# A helical minibinder against antibiotic biosynthesis monooxygenase

The starting design is a 66-residue minibinder that lays its second helix across the target, an antibiotic biosynthesis monooxygenase, with some support from its third helix. All structures and binding effects here are inferred by computation rather than observed.

Target sequence: MTSTEGTEGTEGTERTERTEGTERIRVVVYLRAPEDGTEPLERAYREISWVRPDTVPGLLRSELLRDVDRPDEFVLHGEWESLEAYRTWQFGPDHKDNPSALRSFQDRSRGRHYAVYGIASEEV

Starting design: NKKEKKRIKLFKALAKLLEAMPKMDPKEALSRLYRIEDEFYPYADSPVMNEFFSEQIKYLEKKIAQ

Predicted structure:
Amino acid sequence: MTSTEGTEGTEGTERTERTEGTERIRVVVYLRAPEDGTEPLERAYREISWVRPDTVPGLLRSELLRDVDRPDEFVLHGEWESLEAYRTWQFGPDHKDNPSALRSFQDRSRGRHYAVYGIASEEV
Amino acid sequence: NKKEKKRIKLFKALAKLLEAMPKMDPKEALSRLYRIEDEFYPYADSPVMNEFFSEQIKYLEKKIAQ
Repeated sequence: MTSTEGTEGTEGTERTERTEGTERIRVVVYLRAPEDGTEPLERAYREISWVRPDTVPGLLRSELLRDVDRPDEFVLHGEWESLEAYRTWQFGPDHKDNPSALRSFQDRSRGRHYAVYGIASEEV
Repeated sequence: NKKEKKRIKLFKALAKLLEAMPKMDPKEALSRLYRIEDEFYPYADSPVMNEFFSEQIKYLEKKIAQ
């Protein structure tokens, strides 16, 4: 079994739909640094020690991304194994009882303060 | 439909929070407001609601700072 060619799993045909790259998700939280510098935001990210891949079930990767053209704009990018894992954490007691220090940097100017994406297509 | 029922439920929860808010610890009120906002987004996409949440958050942050 050359499971390394596991891309053959598409034999489930056209409607085995939700198994193809739609289980894992990406969560982005839009952030903006204060006028006096980015260090407070960057420090806040480093200090959320309770929201890490080794402590949060289903969180695969956490990154703080900085817009290279707009250096006061950031995105907290989370890679989650499933939407269910994310929603369980999002509305669970650890998140409820421990508001992130990043909350004060949330940028609502886009008409939403976070977004959740499934992987619609992928090239590897 | 399910999406509309969820929106109604969230509006009711928001109304209850706003009614209770003057007598709440502002830190607790802020925490509850963040949770409602997070739940609200998948079911309500409105510039008016985004502005409303921003205003309430600013108000509570000010109260917490004294």

In the middle of the interface, binder D38 forms a salt bridge with target R103, hydrogen bonds to target H113 and makes a backbone hydrogen bond with target Y114. Beside it, binder E37 pairs with target R108. Binder R35 and E39 lie against target F91, while binder Y41 and N50 reach the target loop carrying G111 and R112. Each candidate is made from the template, meaning the best design so far.

## Helix 2 and the target's basic patch

The first candidate changes E to F at position 37 and N to G at position 50. Following these edits, the complex is predicted to be far less stable, and the binder has no reliable placement. Phenylalanine cannot keep the salt bridge to target R108, and glycine removes the side chain that reaches target G111. Either loss could be responsible.

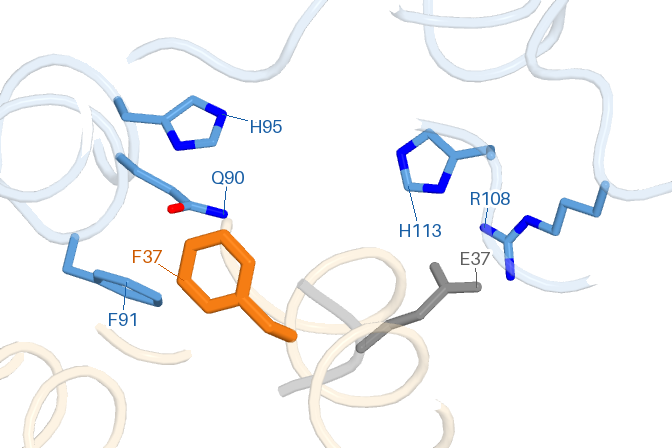
E to F at position 37, with the old side chain gray, the new one orange and target residues, including R108 and H113, blue. Only one of the repeated predictions is pictured each time, with dashes for its possible hydrogen bonds; the text goes by what most predictions agree on, which may be fewer bonds.

With Y to W at position 34, D to K at position 38 and E to F at position 39, predicted binding weakens. The new pose is uncertain, but lysine would put a positive charge where aspartate pairs with target R103. Repulsion is plausible, though the two new rings may contribute.

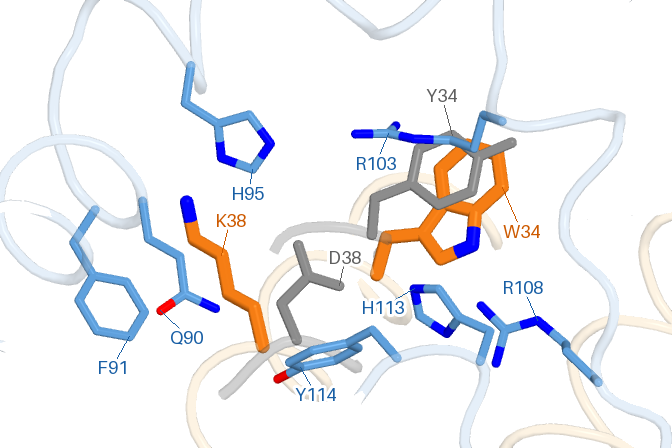
D to K at position 38 and Y to W at position 34, near target R103, H113 and Y114.

If you change R to L at position 35 and E to T at position 61, computed binding stays about where it is, and the template is unchanged. Leucine still rests on target K96 but gives up the arginine's packing and backbone hydrogen bond at target F91. Position 61 loses only a glancing touch on target S104. The arginine appears replaceable.

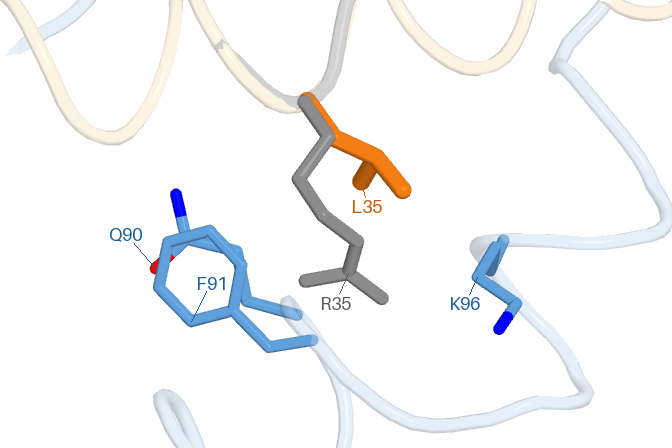
R to L at position 35 near target F91 and K96, with the old binder laid onto the new pose.

Under R to H at position 35, D to F at position 38 and E to F at position 39, predicted affinity goes down. No dependable pose emerges. Since position 35 can tolerate losing arginine, suspicion falls on the two acids, particularly binder D38, whose bond to target R103 phenylalanine cannot reproduce.

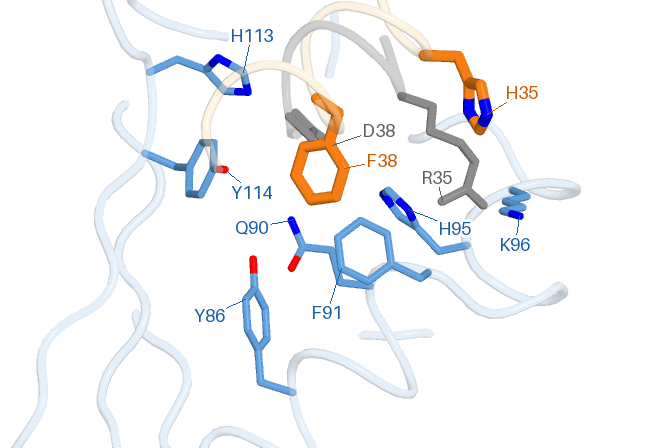
D to F at position 38 and R to H at position 35, near target F91, K96 and H113.

Following S to Y at position 31 and Y to E at position 41, the modelled complex is less stable and its geometry unclear. In the template, S31 hydrogen bonds to the backbone of target K96, and Y41 lies against target R112 and Y114. Glutamate might pair with that arginine, but it offers much less surface for packing.

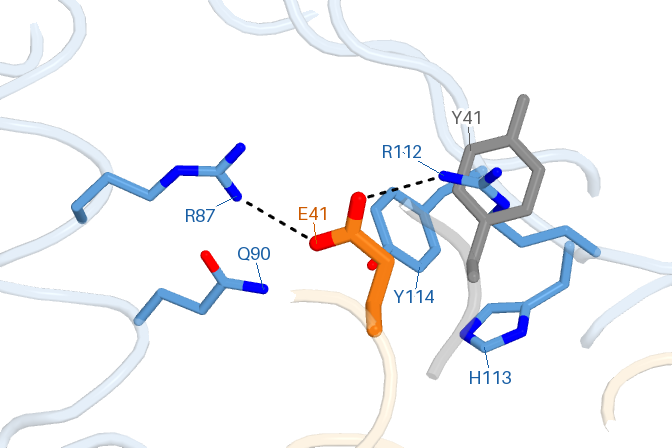
Y to E at position 41, near target R112, H113 and Y114.

With R to M at position 35, E to F at position 37 and D to N at position 38, predicted binding weakens sharply. The binder cannot be placed with confidence. Asparagine keeps roughly the shape of aspartate without its charge, so target R103 and R108 both lose their acidic partners, a likely cause.

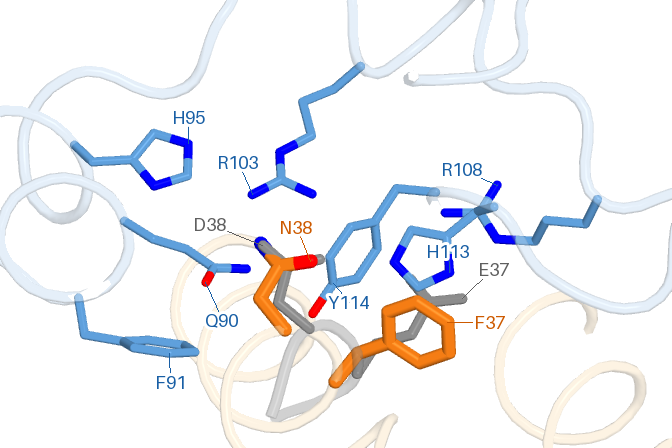
D to N at position 38 and E to F at position 37, laid onto the earlier design's pose near target R103, R108 and H113.

If you change D to Q at position 38 and E to F at position 39, expected binding goes down, again without a trustworthy pose. Glutamine can hydrogen bond, but it is neutral and longer, and may fit poorly between target R103 and H113. Its effect cannot be separated from the phenylalanine's.

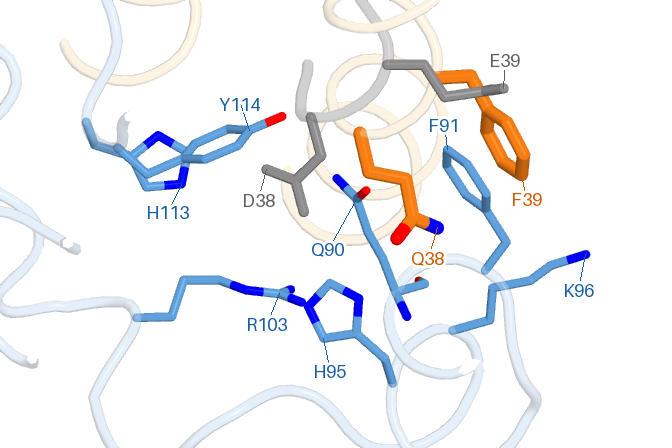
D to Q at position 38 and E to F at position 39, near target F91, R103 and H113.

## The flanks near target K96 and Y114

Under Y to F at both positions 34 and 41, computed affinity goes down. Only the hydroxyls are removed, yet the pose becomes uncertain. In the template, Y41 hydrogen bonds to target R112, which may matter for a ring there. Binder Y34 simply leans on target R103, so its contacts reveal no role for the hydroxyl.

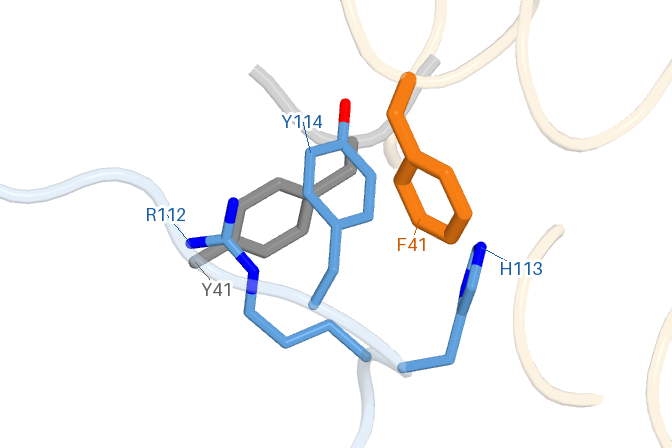
Y to F at position 41, near target R112, H113 and Y114.

Following R to Y at position 35 and E to Y at position 37, the complex is predicted to be less stable. There is no reliable structure to inspect, but the acid facing target R108 is missing once more, and tyrosine cannot supply its charge.

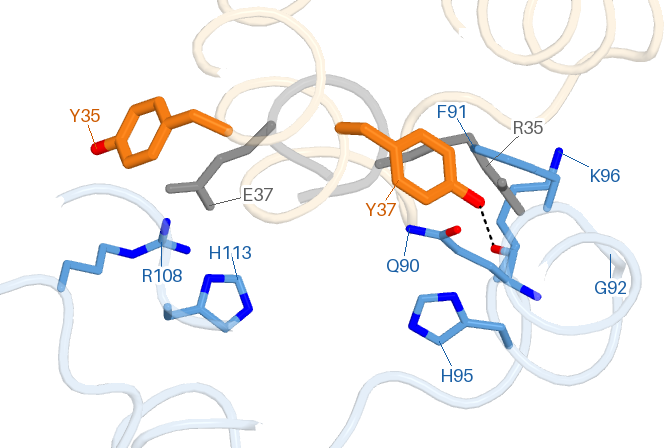
E to Y at position 37 and R to Y at position 35, near target F91, K96, R108 and H113.

With R to Y at position 35 and Y to L at position 41, predicted binding improves greatly, and this candidate becomes the template. Binder Y35 lies against target H95 and K96 and hydrogen bonds to the H95 backbone. Binder L41 keeps the packing against target R112 and Y114 without the old hydrogen bond, and binder P42 now meets target R87. A compact leucine may let the helix settle better, although neither edit is tested alone. The same Y35 appears in the preceding candidate, which points to position 37 as the trouble there.

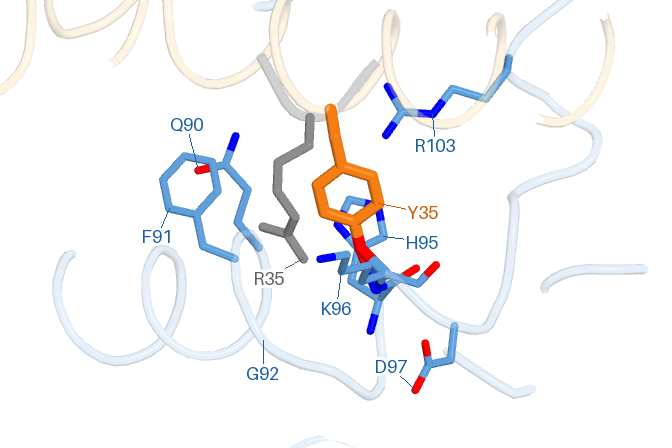
R to Y at position 35, near target F91, H95 and K96.

## Around target F91 and R103

If you change S to N at position 31 and P to A at position 42, computed binding goes up, and both edits are carried forward. Serine has no steady contact in the template, whereas asparagine reaches target P99. Position 42 shifts from target R87 to F91. Elsewhere, binder D38, Y43 and I57 gain packing against target Y114, F91 and R108, respectively. Removing a helical proline may allow this broader fit.

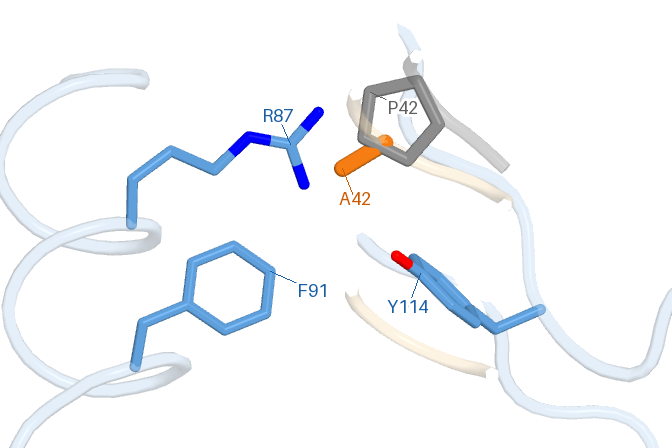
P to A at position 42, near target R87, F91 and Y114.

Under M to R at position 21 and E to Y at position 39, predicted affinity goes down. Tyrosine touches target F91, as glutamate does, and position 21 in helix 1 makes no lasting target contact either way. The contacts do not explain the decline.

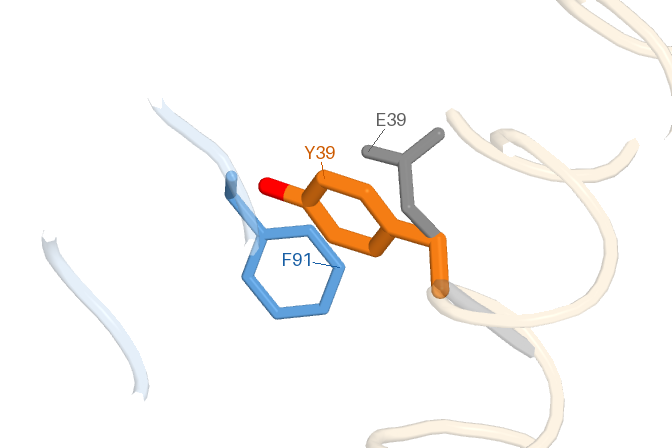
E to Y at position 39, beside target F91.

Following Y to E at position 34 and E to Y at position 37, the modelled complex is far less stable. Binder E34 gains a salt bridge to target R103, while binder Y37 stays against target H113 but loses the hydrogen bond to it and the bridge to target R108. The net charge is unchanged, so where the acid sits seems to matter.

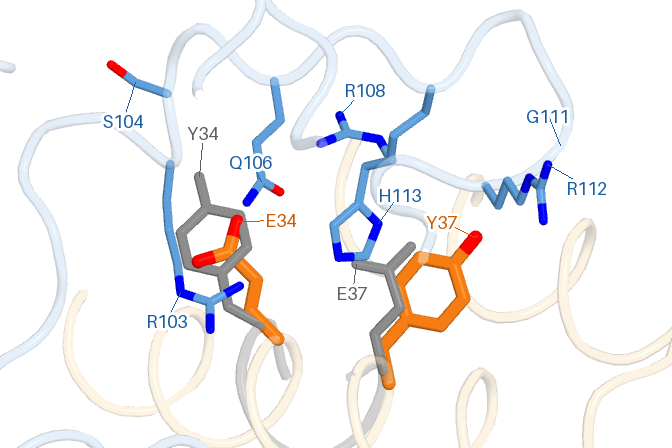
Y to E at position 34 and E to Y at position 37, near target R103, R108 and H113.

With L to A at position 10, R to K at position 32 and E to Y at position 39, predicted binding improves, and all three enter the template. Of these positions, only 39 steadily touches the target, at F91, a reasonable partner for an aromatic ring. Yet the same tyrosine accompanies a loss when paired with arginine at position 21. The difference presumably lies in the edits outside the contact surface, perhaps through the binder's own fold.

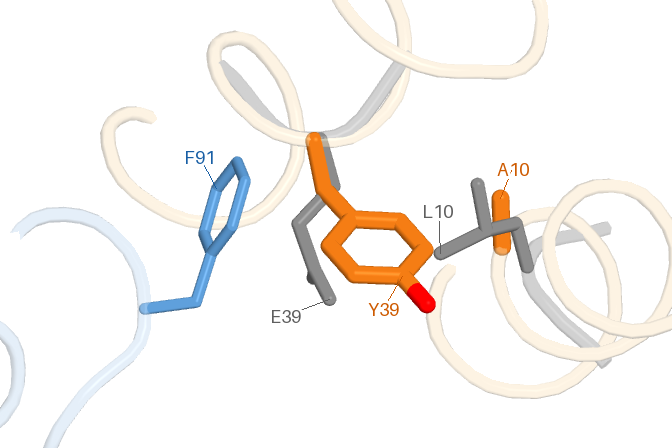
E to Y at position 39 and L to A at position 10, with target F91.

## Along target G111 to Y114

If you change E to W at position 37 and N to L at position 50, expected binding drops steeply. Tryptophan lies against target R108 and H113, leucine against target G111, and binder D38 picks up contact with target F91. But the R108 salt bridge and the hydrogen bonds to H113 and the G111 backbone are gone. Nonpolar contact appears a poor substitute here.

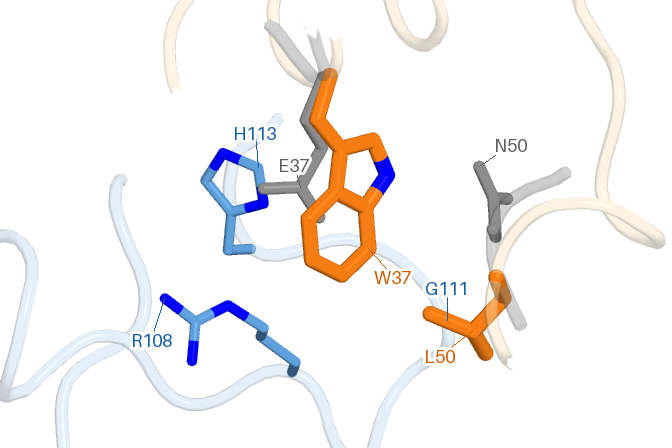
E to W at position 37 and N to L at position 50, near target R108, G111 and H113.

Under N to S at position 31 and L to Y at position 41, both returns to starting residues, computed affinity goes down. Serine only grazes target K96 and P99. Tyrosine keeps target R112 and Y114 but lacks the H113 contact that leucine makes in the template. Either position could be fitting less snugly.

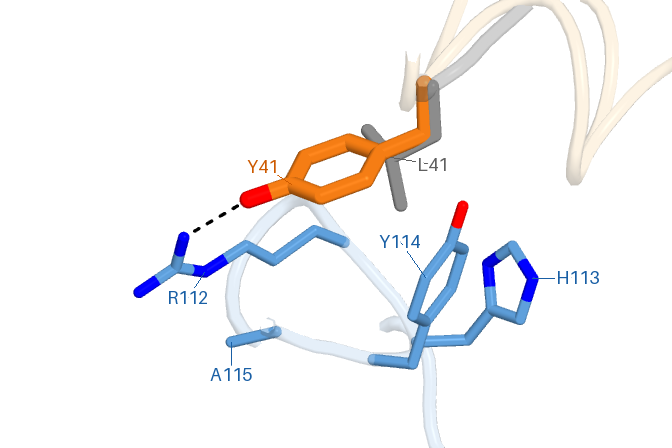
L to Y at position 41, near target R112, H113 and Y114.

Following Y to E at position 35, Y to I at position 39 and L to N at position 41, the complex is predicted to be far less stable, with no dependable pose. The edits remove two rings from target F91 and put a polar amide where leucine covers target R112 through Y114. Lost packing on both flanks is the likely reason.

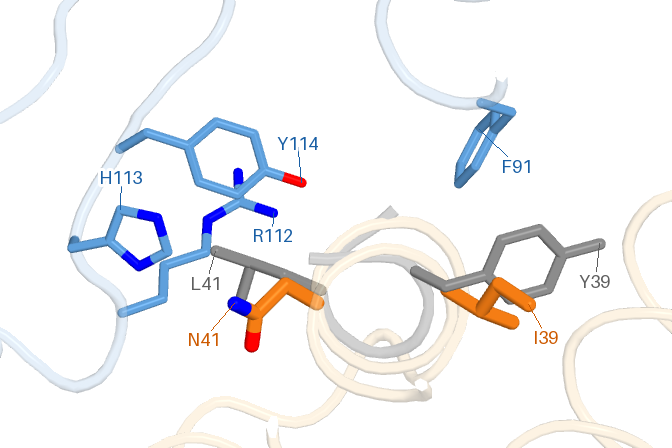
L to N at position 41 and Y to I at position 39, near target F91, R112 and Y114.

With N to M at position 31, L to F at position 41 and A to D at position 42, predicted binding weakens sharply. The placement is uncertain, but aspartate would bring a charge against the ring of target F91, and phenylalanine may crowd the leucine's site. The methionine's share is unknown.

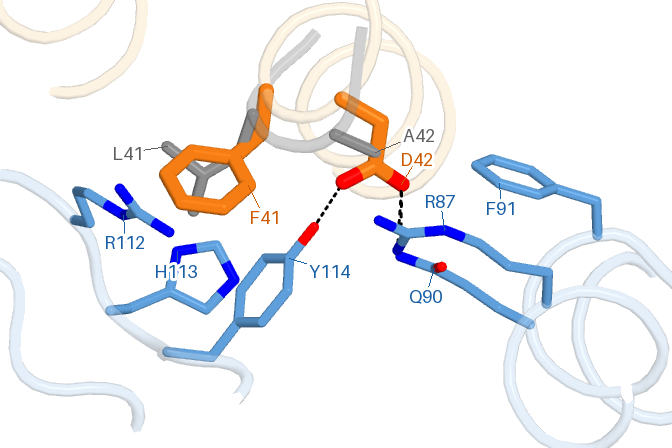
A to D at position 42 and L to F at position 41, near target F91, R112 and Y114.

If you change D to A at position 38 and L to H at position 41, computed binding falls a long way. Alanine only brushes the target, losing the bonds to R103, H113 and Y114. Binder E37 also loses its packing on target H113, and binder N50 and I57 let go of target G111 and R108. New bonds form from binder H41, N31 and D45 to target Y114, R103 and R112, respectively, but apparently cannot compensate. This suggests that D38 helps hold the wider interface in register.

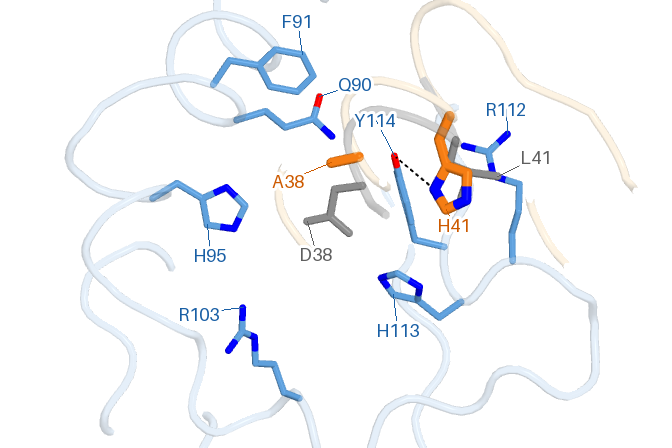
D to A at position 38 and L to H at position 41, near target R103, H113 and Y114.

## The interface as a whole

The best design is the template carrying A10, N31, K32, Y35, Y39, L41 and A42. It is predicted to bind far better than the start, with a confidently modelled interface.

Final design: NKKEKKRIKAFKALAKLLEAMPKMDPKEALNKLYYIEDYFLAYADSPVMNEFFSEQIKYLEKKIAQ

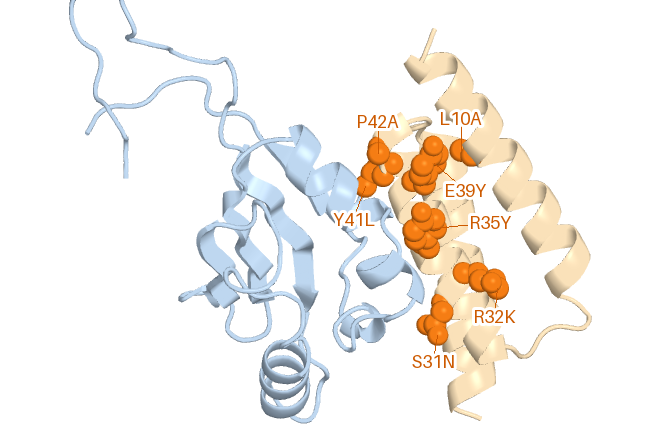
The whole final complex, with the target pale blue, the binder pale orange and the side chains that differ from the start as orange spheres.

The predictions favor an acidic centre, with binder E37 facing target R108, binder D38 facing target R103, and both hydrogen bonding to target H113. Every candidate that replaces either acid fares worse, although always alongside other edits.

Around that centre, they favor uncharged packing. Binder Y35, Y39, Y43 and the small A42 gather around target F91, binder Y34 rests on target R103, and the aliphatic L41 of the binder covers target R112 through Y114. At the edges, binder N31 meets target P99, binder N50 hydrogen bonds to the target G111 backbone, and binder I57 lies against target R108.

The designs they disfavor trade the central acids for rings, neutral residues or lysine, put an aromatic or polar side chain at position 41, or introduce acids at positions 35 or 42 beside target F91.